Q: The target is UPF0235 protein ENG10_03385, from a Candidatus Bathyarchaeota archaeon, and the binder is a nanobody.

Target sequence: MKNSECAVSIKETKEGTIIKVYVKPKSKRFSIKFENNEIIVHCTEPPIKGRANREIEKKLSKIFKVKTIILSGHSSQHKYILIQGLSFEKVKHVLSNFESKGRTVSS

Starting design: QVQLVESGGGLVQAGGSLTLSCVASGRTFSLKNVGWFRQAPGKEREFVAAINPFGDSTNYADSVKGRFTISRDDAKNTVYLQMNSLKPEETAVYYCAASHKFSGRMTVSSVSYWGQGTQVTVSS

Backbone model:
């Protein structure tokens, strides 16, 4: 994963790192993809009564092994999510590893 | 708790420029929508500018668009207001403000923390 994509969608703060994501609900399985400088989160739950939001926080918390909190966009596909206590580089590393393991190796 | 301390106010000629700074105490500053209000003598405190925690969403009062620029440096717990092409009617006490709301225009009632203010005087 290249730094230019990270810089647009990932910002380190003193509280941890904020990621800007676009959510596609009702997907067959949970996945994270990178497209056009966006972090796209596919989640399985419908966007009804907070179900998608709870899935996103649960799954991201497991992936990063820290608490994750939706800061803004609870009713929007565009969300800002705090990944507590992790640096920019750590978040970038985890996302890169998750993407690699979630893809079939083509080469 | 967050404490906000403004600086950079002073006397400037019309058409001139001035940079205001607001230094915050507290780590949670980086998660707050922050901005500036101003209050001229005999007038109500009015919104000037705000910037979200991510730094990608800014809001400005119509009267200052294109002339004022808000920015933040979360490593220094500081928000800045660059004011260019200043007009005499912009003479006011300028207040740093912070809100728990993530983004957008602020109102006086939505502000959770105020600074003590810094005087800006624009001479004709």
């Amino acid at each position: 994963m290249k730094n230019s994509e990270c810089a647009v969608s990932i910002k380190e703060t003193k509280e941890g790192t904020i990621i800007k994501v676009y959510v596609k609900p009702k997907s067959k399985r949970f996945s994270i993809k990178f497209e056009n400088n966006e972090i796209i989160v596919h989640c399985t739950e419908p966007p009804i009564k907070g179900r998608a939001n709870r899935e996103i926080e649960k799954k991201l918390s497991k992936i990063f092994k820290v608490k994750t909190i939706i800061l803004s966009g609870h009713s929007s596909q565009h969300k800002y999510i705090l990944i507590q206590g992790l640096s920019f580089e750590k978040v970038k590393h985890v996302l890169s590893n998750f993407e690699s393991k979630g893809r079939t190796v083509s080469s | 708790q967050v404490q906000l301390v403004e600086s950079g106010g002073g006397l400037v000629q019309a058409g001139g420029s001035l940079t205001l700074s607001c230094v915050a105490s507290g780590r949670t500053f980086s998660l707050k929508n922050v901005g500036w209000f101003r209050q001229a003598p005999g007038k109500e405190r009015e919104f000037v500018a705000a910037i979200n925690p991510f730094g990608d969403s800014t809001n400005y009062a119509d009267s200052v668009k294109g002339r004022f620029t808000i920015s933040r440096d979360d490593a220094k717990n500081t928000v800045y207001l660059q004011m260019n092409s200043l007009k005499p009617e912009e003479t006011a006490v300028y207040y740093c403000a912070a809100s728990h709301k993530f983004s957008g225009r602020m109102t006086v009632s939505s502000v959770s923390y105020w600074g003590q203010g810094t005087q800006v005087t624009v001479s004709s």

How does the design sit?

A: All structures and outcomes here are unverified predictions, not measurements. Numbering is sequential along each chain, without an antibody scheme. The binder's CDR2 lies against the target's strands, while CDR1 meets target T13, E15 and L82, and CDR3 reaches target L71, S72 and Y80. The framework adds polar contacts with target K11 and K14.

Q: In the first round, do the binder mutations L31I, F102G and S112A weaken or strengthen the association?

A: They are predicted to weaken it greatly, leaving no reliable pose. L31 packs against target E15 and L82, F102 against target L71, S72 and Y80, and S112 has no steady contact. Their effects can't be separated here.

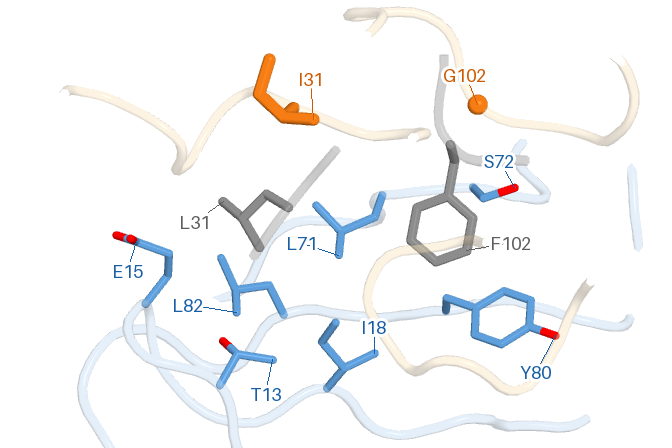
L31I and F102G overlaid on the earlier pose near target E15, L71, Y80 and L82, with old side chains gray, new ones orange and target residues blue. Each close-up shows one of several predicted models, with close polar atoms joined by dashes; some don't hold up in repeat predictions, and the text doesn't count them.

Q: Is the R27N, F54T variant a stronger binder?

A: No, it is predicted to be far weaker and doesn't dock convincingly. R27 only grazes target E15, but F54 packs against target S9, I10, K11, I18, K20 and Y80. Threonine is probably too small to cover that patch.

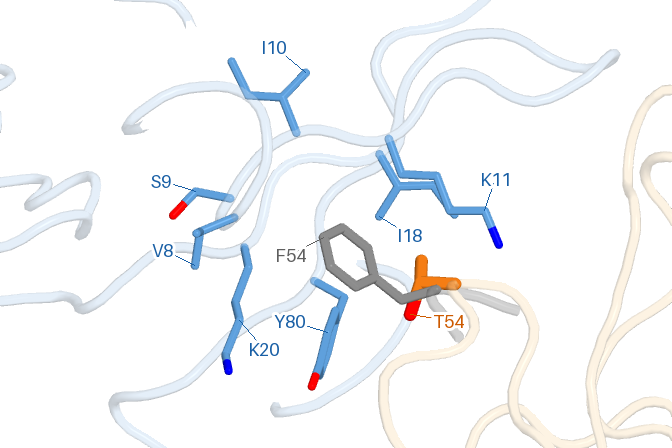
F54T overlaid on the earlier pose, with target K11, I18, K20 and Y80.

Q: Verdict on T28G, S30T and D56Q?

A: Very detrimental in the prediction, with no settled pose. T28 brushes target E15, and S30 rests on target T13. D56 forms a salt bridge with target K20 and a hydrogen bond with target Y80, so losing its charge is a plausible cause.

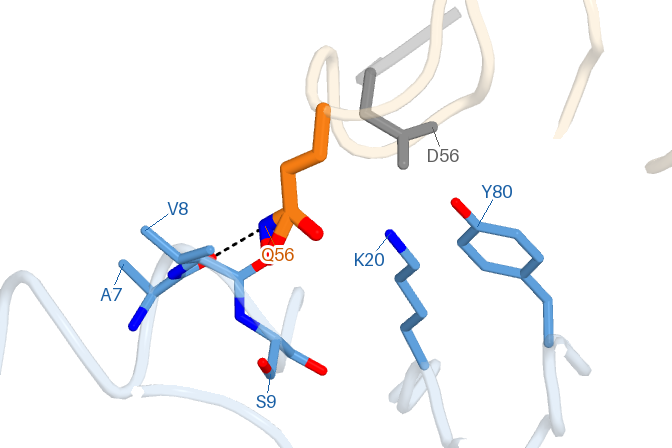
D56Q near target K20 and Y80.

Q: Is the binder improved by F102G alone?

A: It appears so: predicted binding improves, and this becomes the baseline. Glycine gives up the ring's packing on target L71, S72 and Y80, so the contacts don't explain the gain. Perhaps CDR3 settles more easily without the bulk.

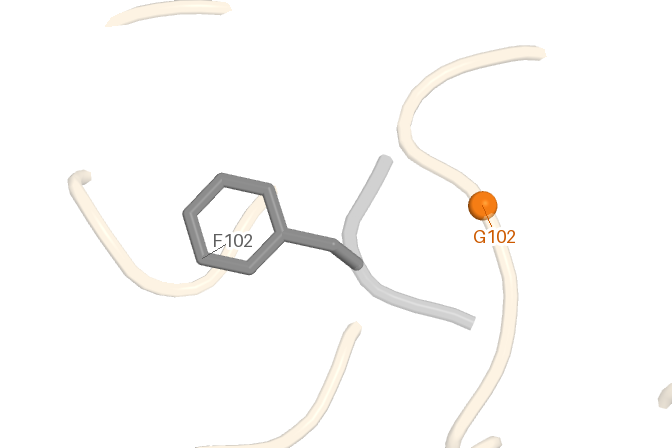
F102G with the old binder overlaid on the new pose, and no target residue close enough to draw.

Q: Is binding worse or better with T28G, S30A and F54Y?

A: Much worse, as modelled, and the placement becomes uncertain. The first two trim side chains lying on target E15 and T13. Tyrosine adds a hydroxyl that may not fit F54's patch around target I18, though any of the three could be responsible.

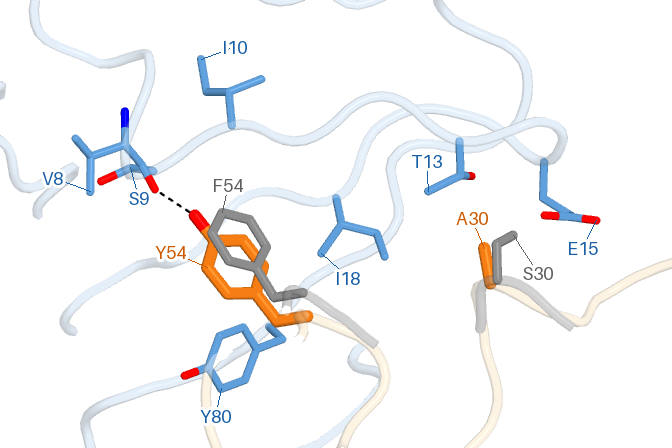
F54Y and S30A with target T13, E15, I18 and Y80.

Q: Do G55L and D56E weaken or strengthen the association?

A: They are expected to weaken it sharply, and no dependable pose emerges. G55 skims target K11, and leucine may crowd this turn. Glutamate keeps D56's charge, but its extra length could misalign the bonds to target K20 and Y80.

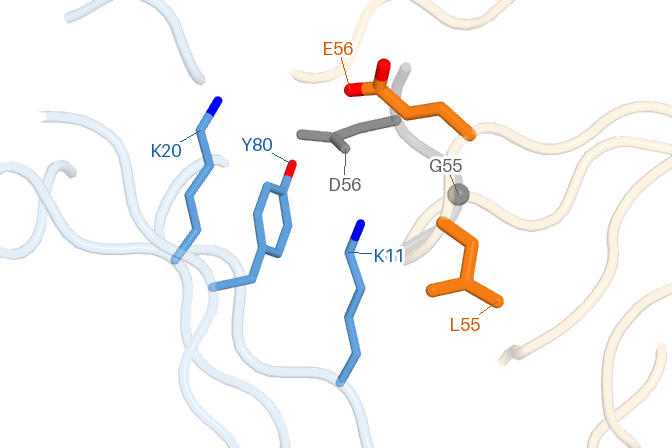
D56E and G55L beside target K11, K20 and Y80.

Q: Is the L31V, D56S variant a stronger binder?

A: No, it is computed to be much weaker, with its position unresolved. Valine shortens the side chain lying on target E15 and L82, and serine cannot form the salt bridge to target K20. Both may contribute.

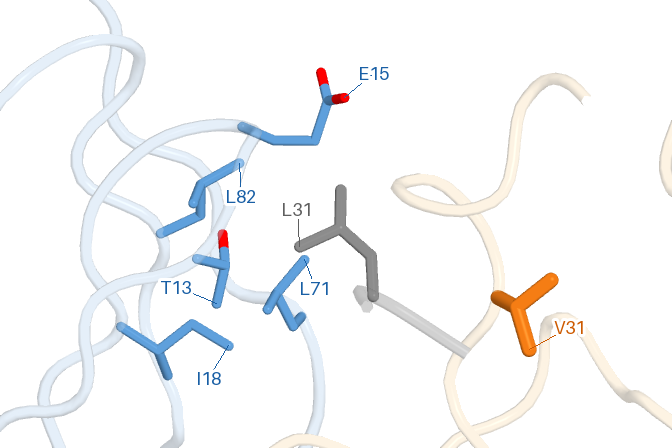
L31V overlaid on the earlier pose, near target E15, I18 and L82.

Q: Verdict on S30D and S57D?

A: Beneficial in the prediction, and both join the baseline. Like serine, D30 packs on target T13, but it also packs on target K14, forms a salt bridge with it and hydrogen-bonds to its backbone. Binder D74 gains a backbone hydrogen bond to that lysine too. Position 57 has no steady contact before or after, so D30 is the likelier contributor, though it isn't tested alone.

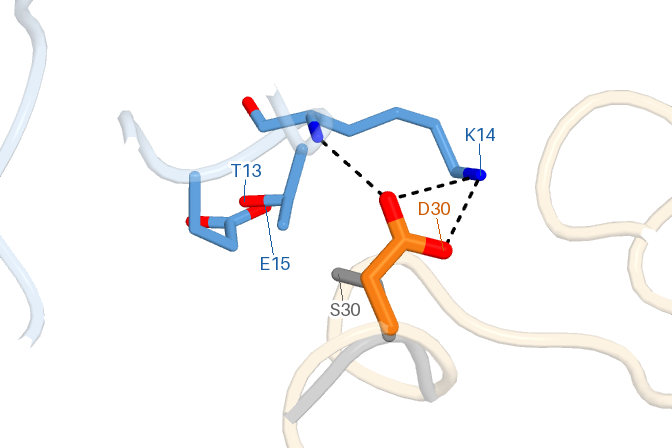
S30D with target T13, K14 and E15.

Q: Is the binder improved by L31I alone?

A: It appears not; predicted binding worsens greatly, and no trustworthy pose remains. Isoleucine is the same size as leucine but branches nearer the backbone. That suggests the site by target E15 and L82 is selective about shape as well as hydrophobicity.

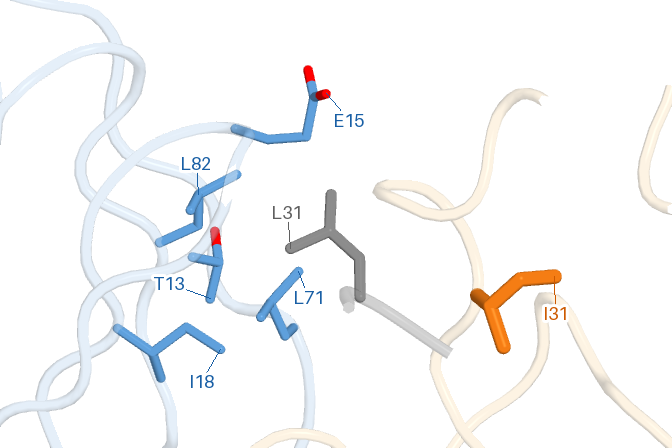
L31I overlaid on the earlier pose, with target E15, I18 and L82.

Q: Is binding worse or better with G55S?

A: Far worse, as computed, with no clear docking. G55's faint contact with target K11 doesn't explain this. Glycine allows backbone angles that other residues resist, so it may shape the turn presenting binder F54 and D56.

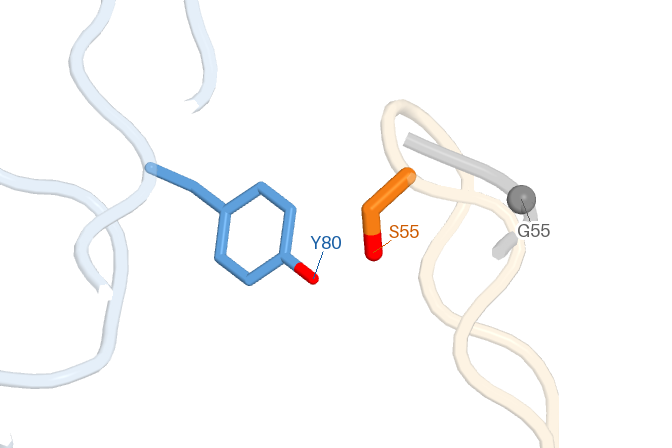
G55S overlaid on the earlier pose, near target Y80.

Q: Do L31I and V108L weaken or strengthen the association?

A: They are predicted to weaken it severely, leaving the pose undetermined. V108, in CDR3, has no steady target contact, and changing it doesn't offset the loss of leucine at target E15 and L82.

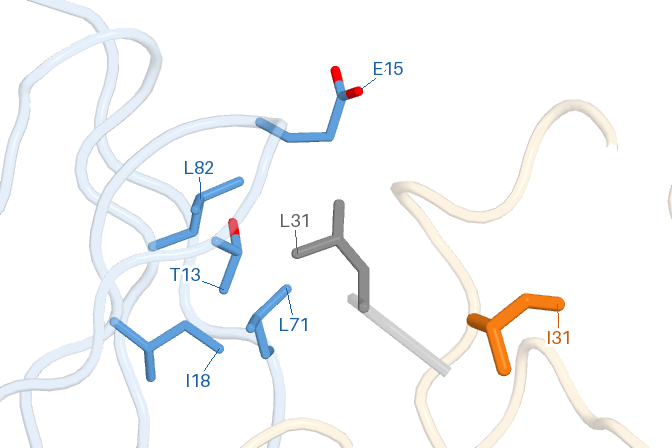
L31I overlaid on the earlier pose, beside target T13, E15 and L82.

Q: Is the L31I, M106F variant a stronger binder?

A: No, it is modelled as far weaker and lacks a credible pose. M106 also makes no lasting target contact. L31I alone has a similar effect, so little can be learned about the phenylalanine.

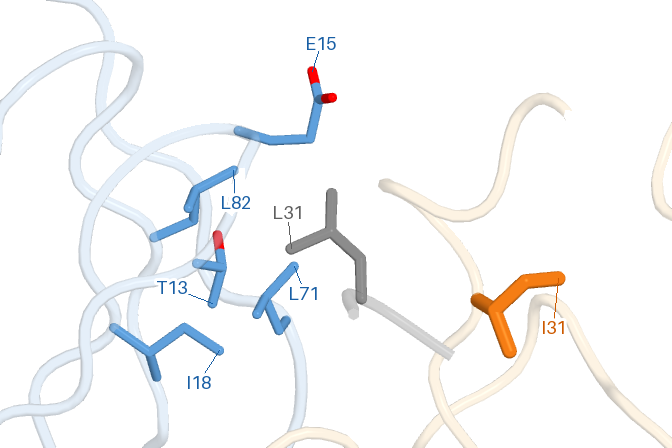
L31I overlaid on the earlier pose, near target E15, L71 and L82.

Q: Verdict on F54E and D56V?

A: Highly detrimental in the prediction, with no reliable placement. Glutamate puts a charge where the ring covers target I18 and Y80, while valine removes the charge paired with target K20. Each position probably gets the chemistry better suited to the other.

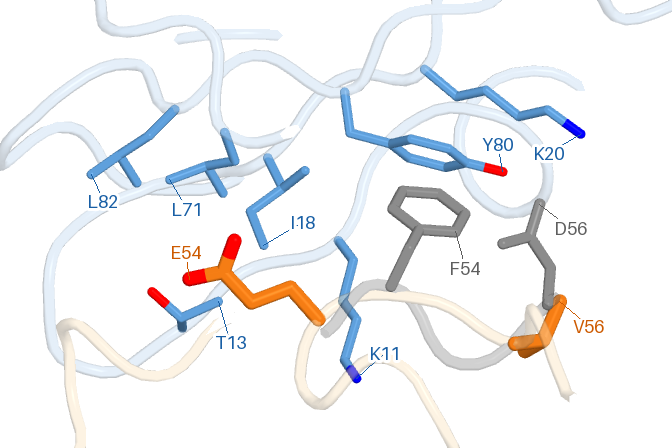
F54E and D56V overlaid on the earlier pose, with target I18, K20 and Y80.

Q: Is the binder improved by S103A, G104N and R105P?

A: It appears not; predicted binding is about the same, and the baseline stays. S103 loses a faint touch on target S72, and the other two have no steady contact either way. This stretch of CDR3 seems tolerant.

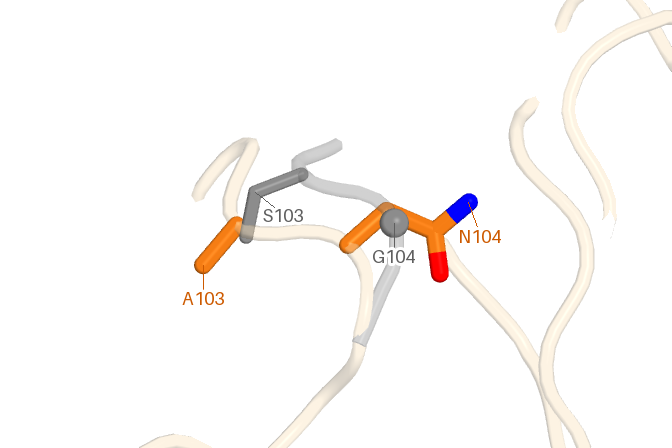
S103A and G104N, with no target residue close enough to draw.

Q: Is binding worse or better with T28Y, G104N and R105P?

A: Better, as modelled, and all three enter the baseline. Threonine only grazes target E15, whereas the larger tyrosine packs against it. N104 and P105 make no steady contact and were part of the previous neutral set, which points to Y28 without isolating it.

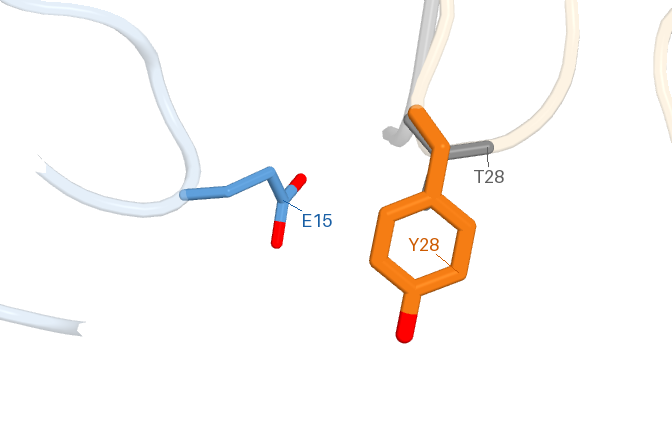
T28Y beside target E15.

Q: Does L31V alone weaken or strengthen the association?

A: It is predicted to weaken it. Valine still packs on target E15 and L82 and adds target L71, so the contacts don't explain the decline. Its shorter, early-branching side chain may fill the site less snugly.

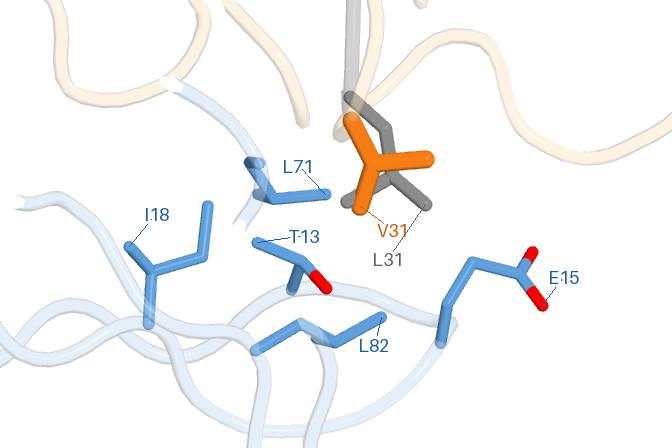
L31V with target E15, L71 and L82.

Q: Is the L31N variant a stronger binder?

A: No, it is expected to be much weaker, and no convincing pose is found. Asparagine resembles leucine in outline, but its polar amide is probably a poor partner for the hydrophobic target L82.

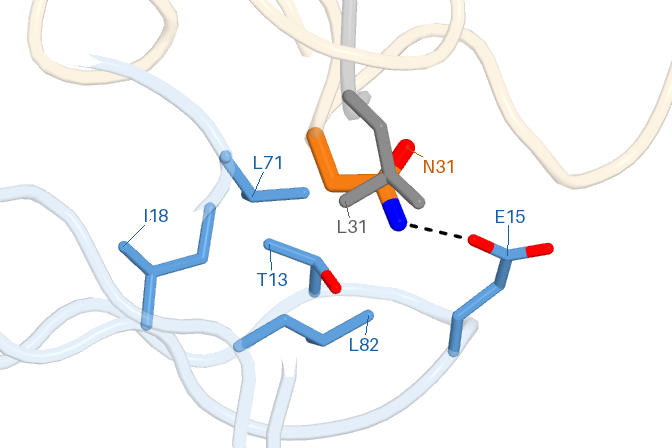
L31N near target E15, I18 and L82.

Q: Verdict on R27L and G102P?

A: Strongly detrimental in the prediction. Position 27 loses its light touch on target E15, and P102 packs on target S72, which glycine only skims. CDR1 appears to shift: Y28 moves from target E15 to K14, L31 gains target I18, and D30 loses its packing and salt bridge with target K14. That loss may explain the result, but either mutation could trigger it.

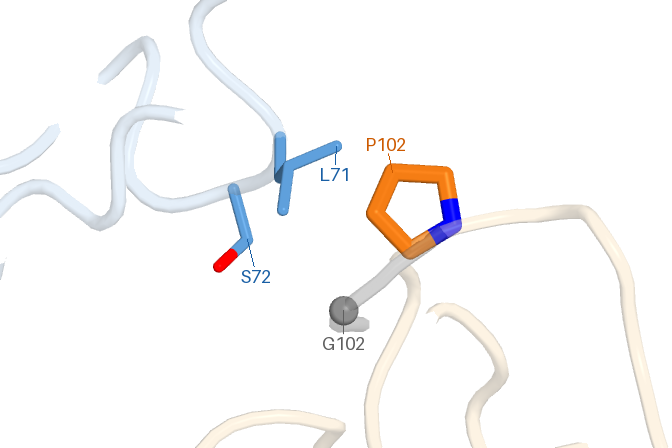
G102P with target L71 and S72.

Q: Is the binder improved by N52S and F54Y?

A: It appears not; computed binding worsens greatly, with no well-defined pose. N52 only brushes target Y80. Both variants carrying Y54 fare badly, suggesting that the patch around target I18 disfavors the hydroxyl, although neither isolates it.

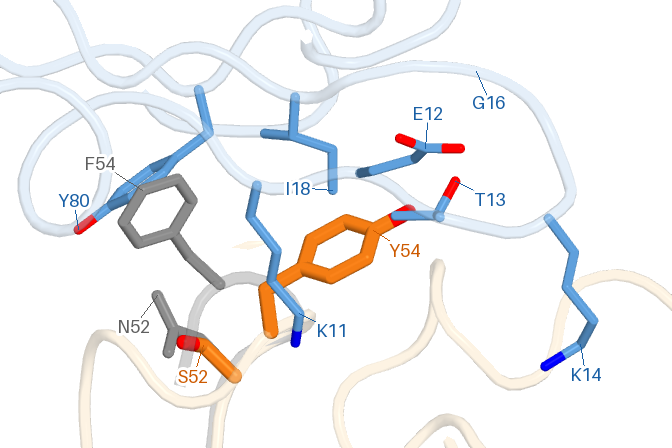
F54Y and N52S overlaid on the earlier pose, near target K11, I18 and Y80.

Q: Which design is best overall?

A: The one carrying T28Y, S30D, S57D, F102G, G104N and R105P. It is predicted to bind far better than the start, with moderate confidence in its interface.

Final design: QVQLVESGGGLVQAGGSLTLSCVASGRYFDLKNVGWFRQAPGKEREFVAAINPFGDDTNYADSVKGRFTISRDDAKNTVYLQMNSLKPEETAVYYCAASHKGSNPMTVSSVSYWGQGTQVTVSS

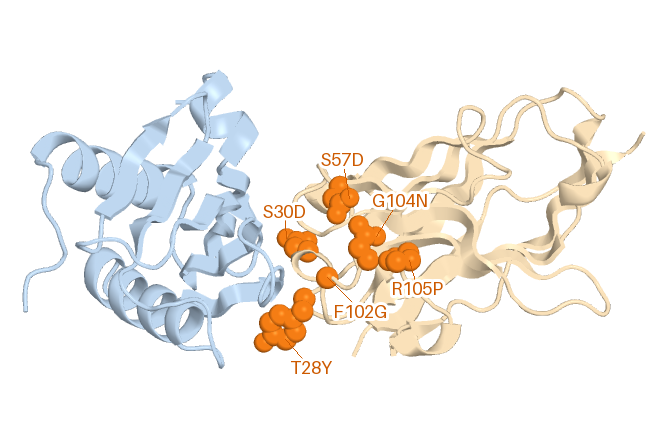
The final complex, with the target pale blue, the binder pale orange and side chains that differ from the start as orange spheres.

Q: What does this target want from a binder?

A: The predictions favor an interface carried by CDR1 and CDR2. Binder F54 covers the patch around target I18 and Y80, and L31 fits against target E15 and L82. Aspartates at binder positions 30, 56 and 74 pair with target K14, K20 and K11, respectively. Tyrosine at 28 adds packing on target E15, and glycine suits 55 and 102, while 103 to 105 seem forgiving.

They disfavor early-branching or polar side chains at 31, serine at 55 and phenylalanine at 102. Replacing F54 or D56 also looks risky, though those changes only ever appear alongside others.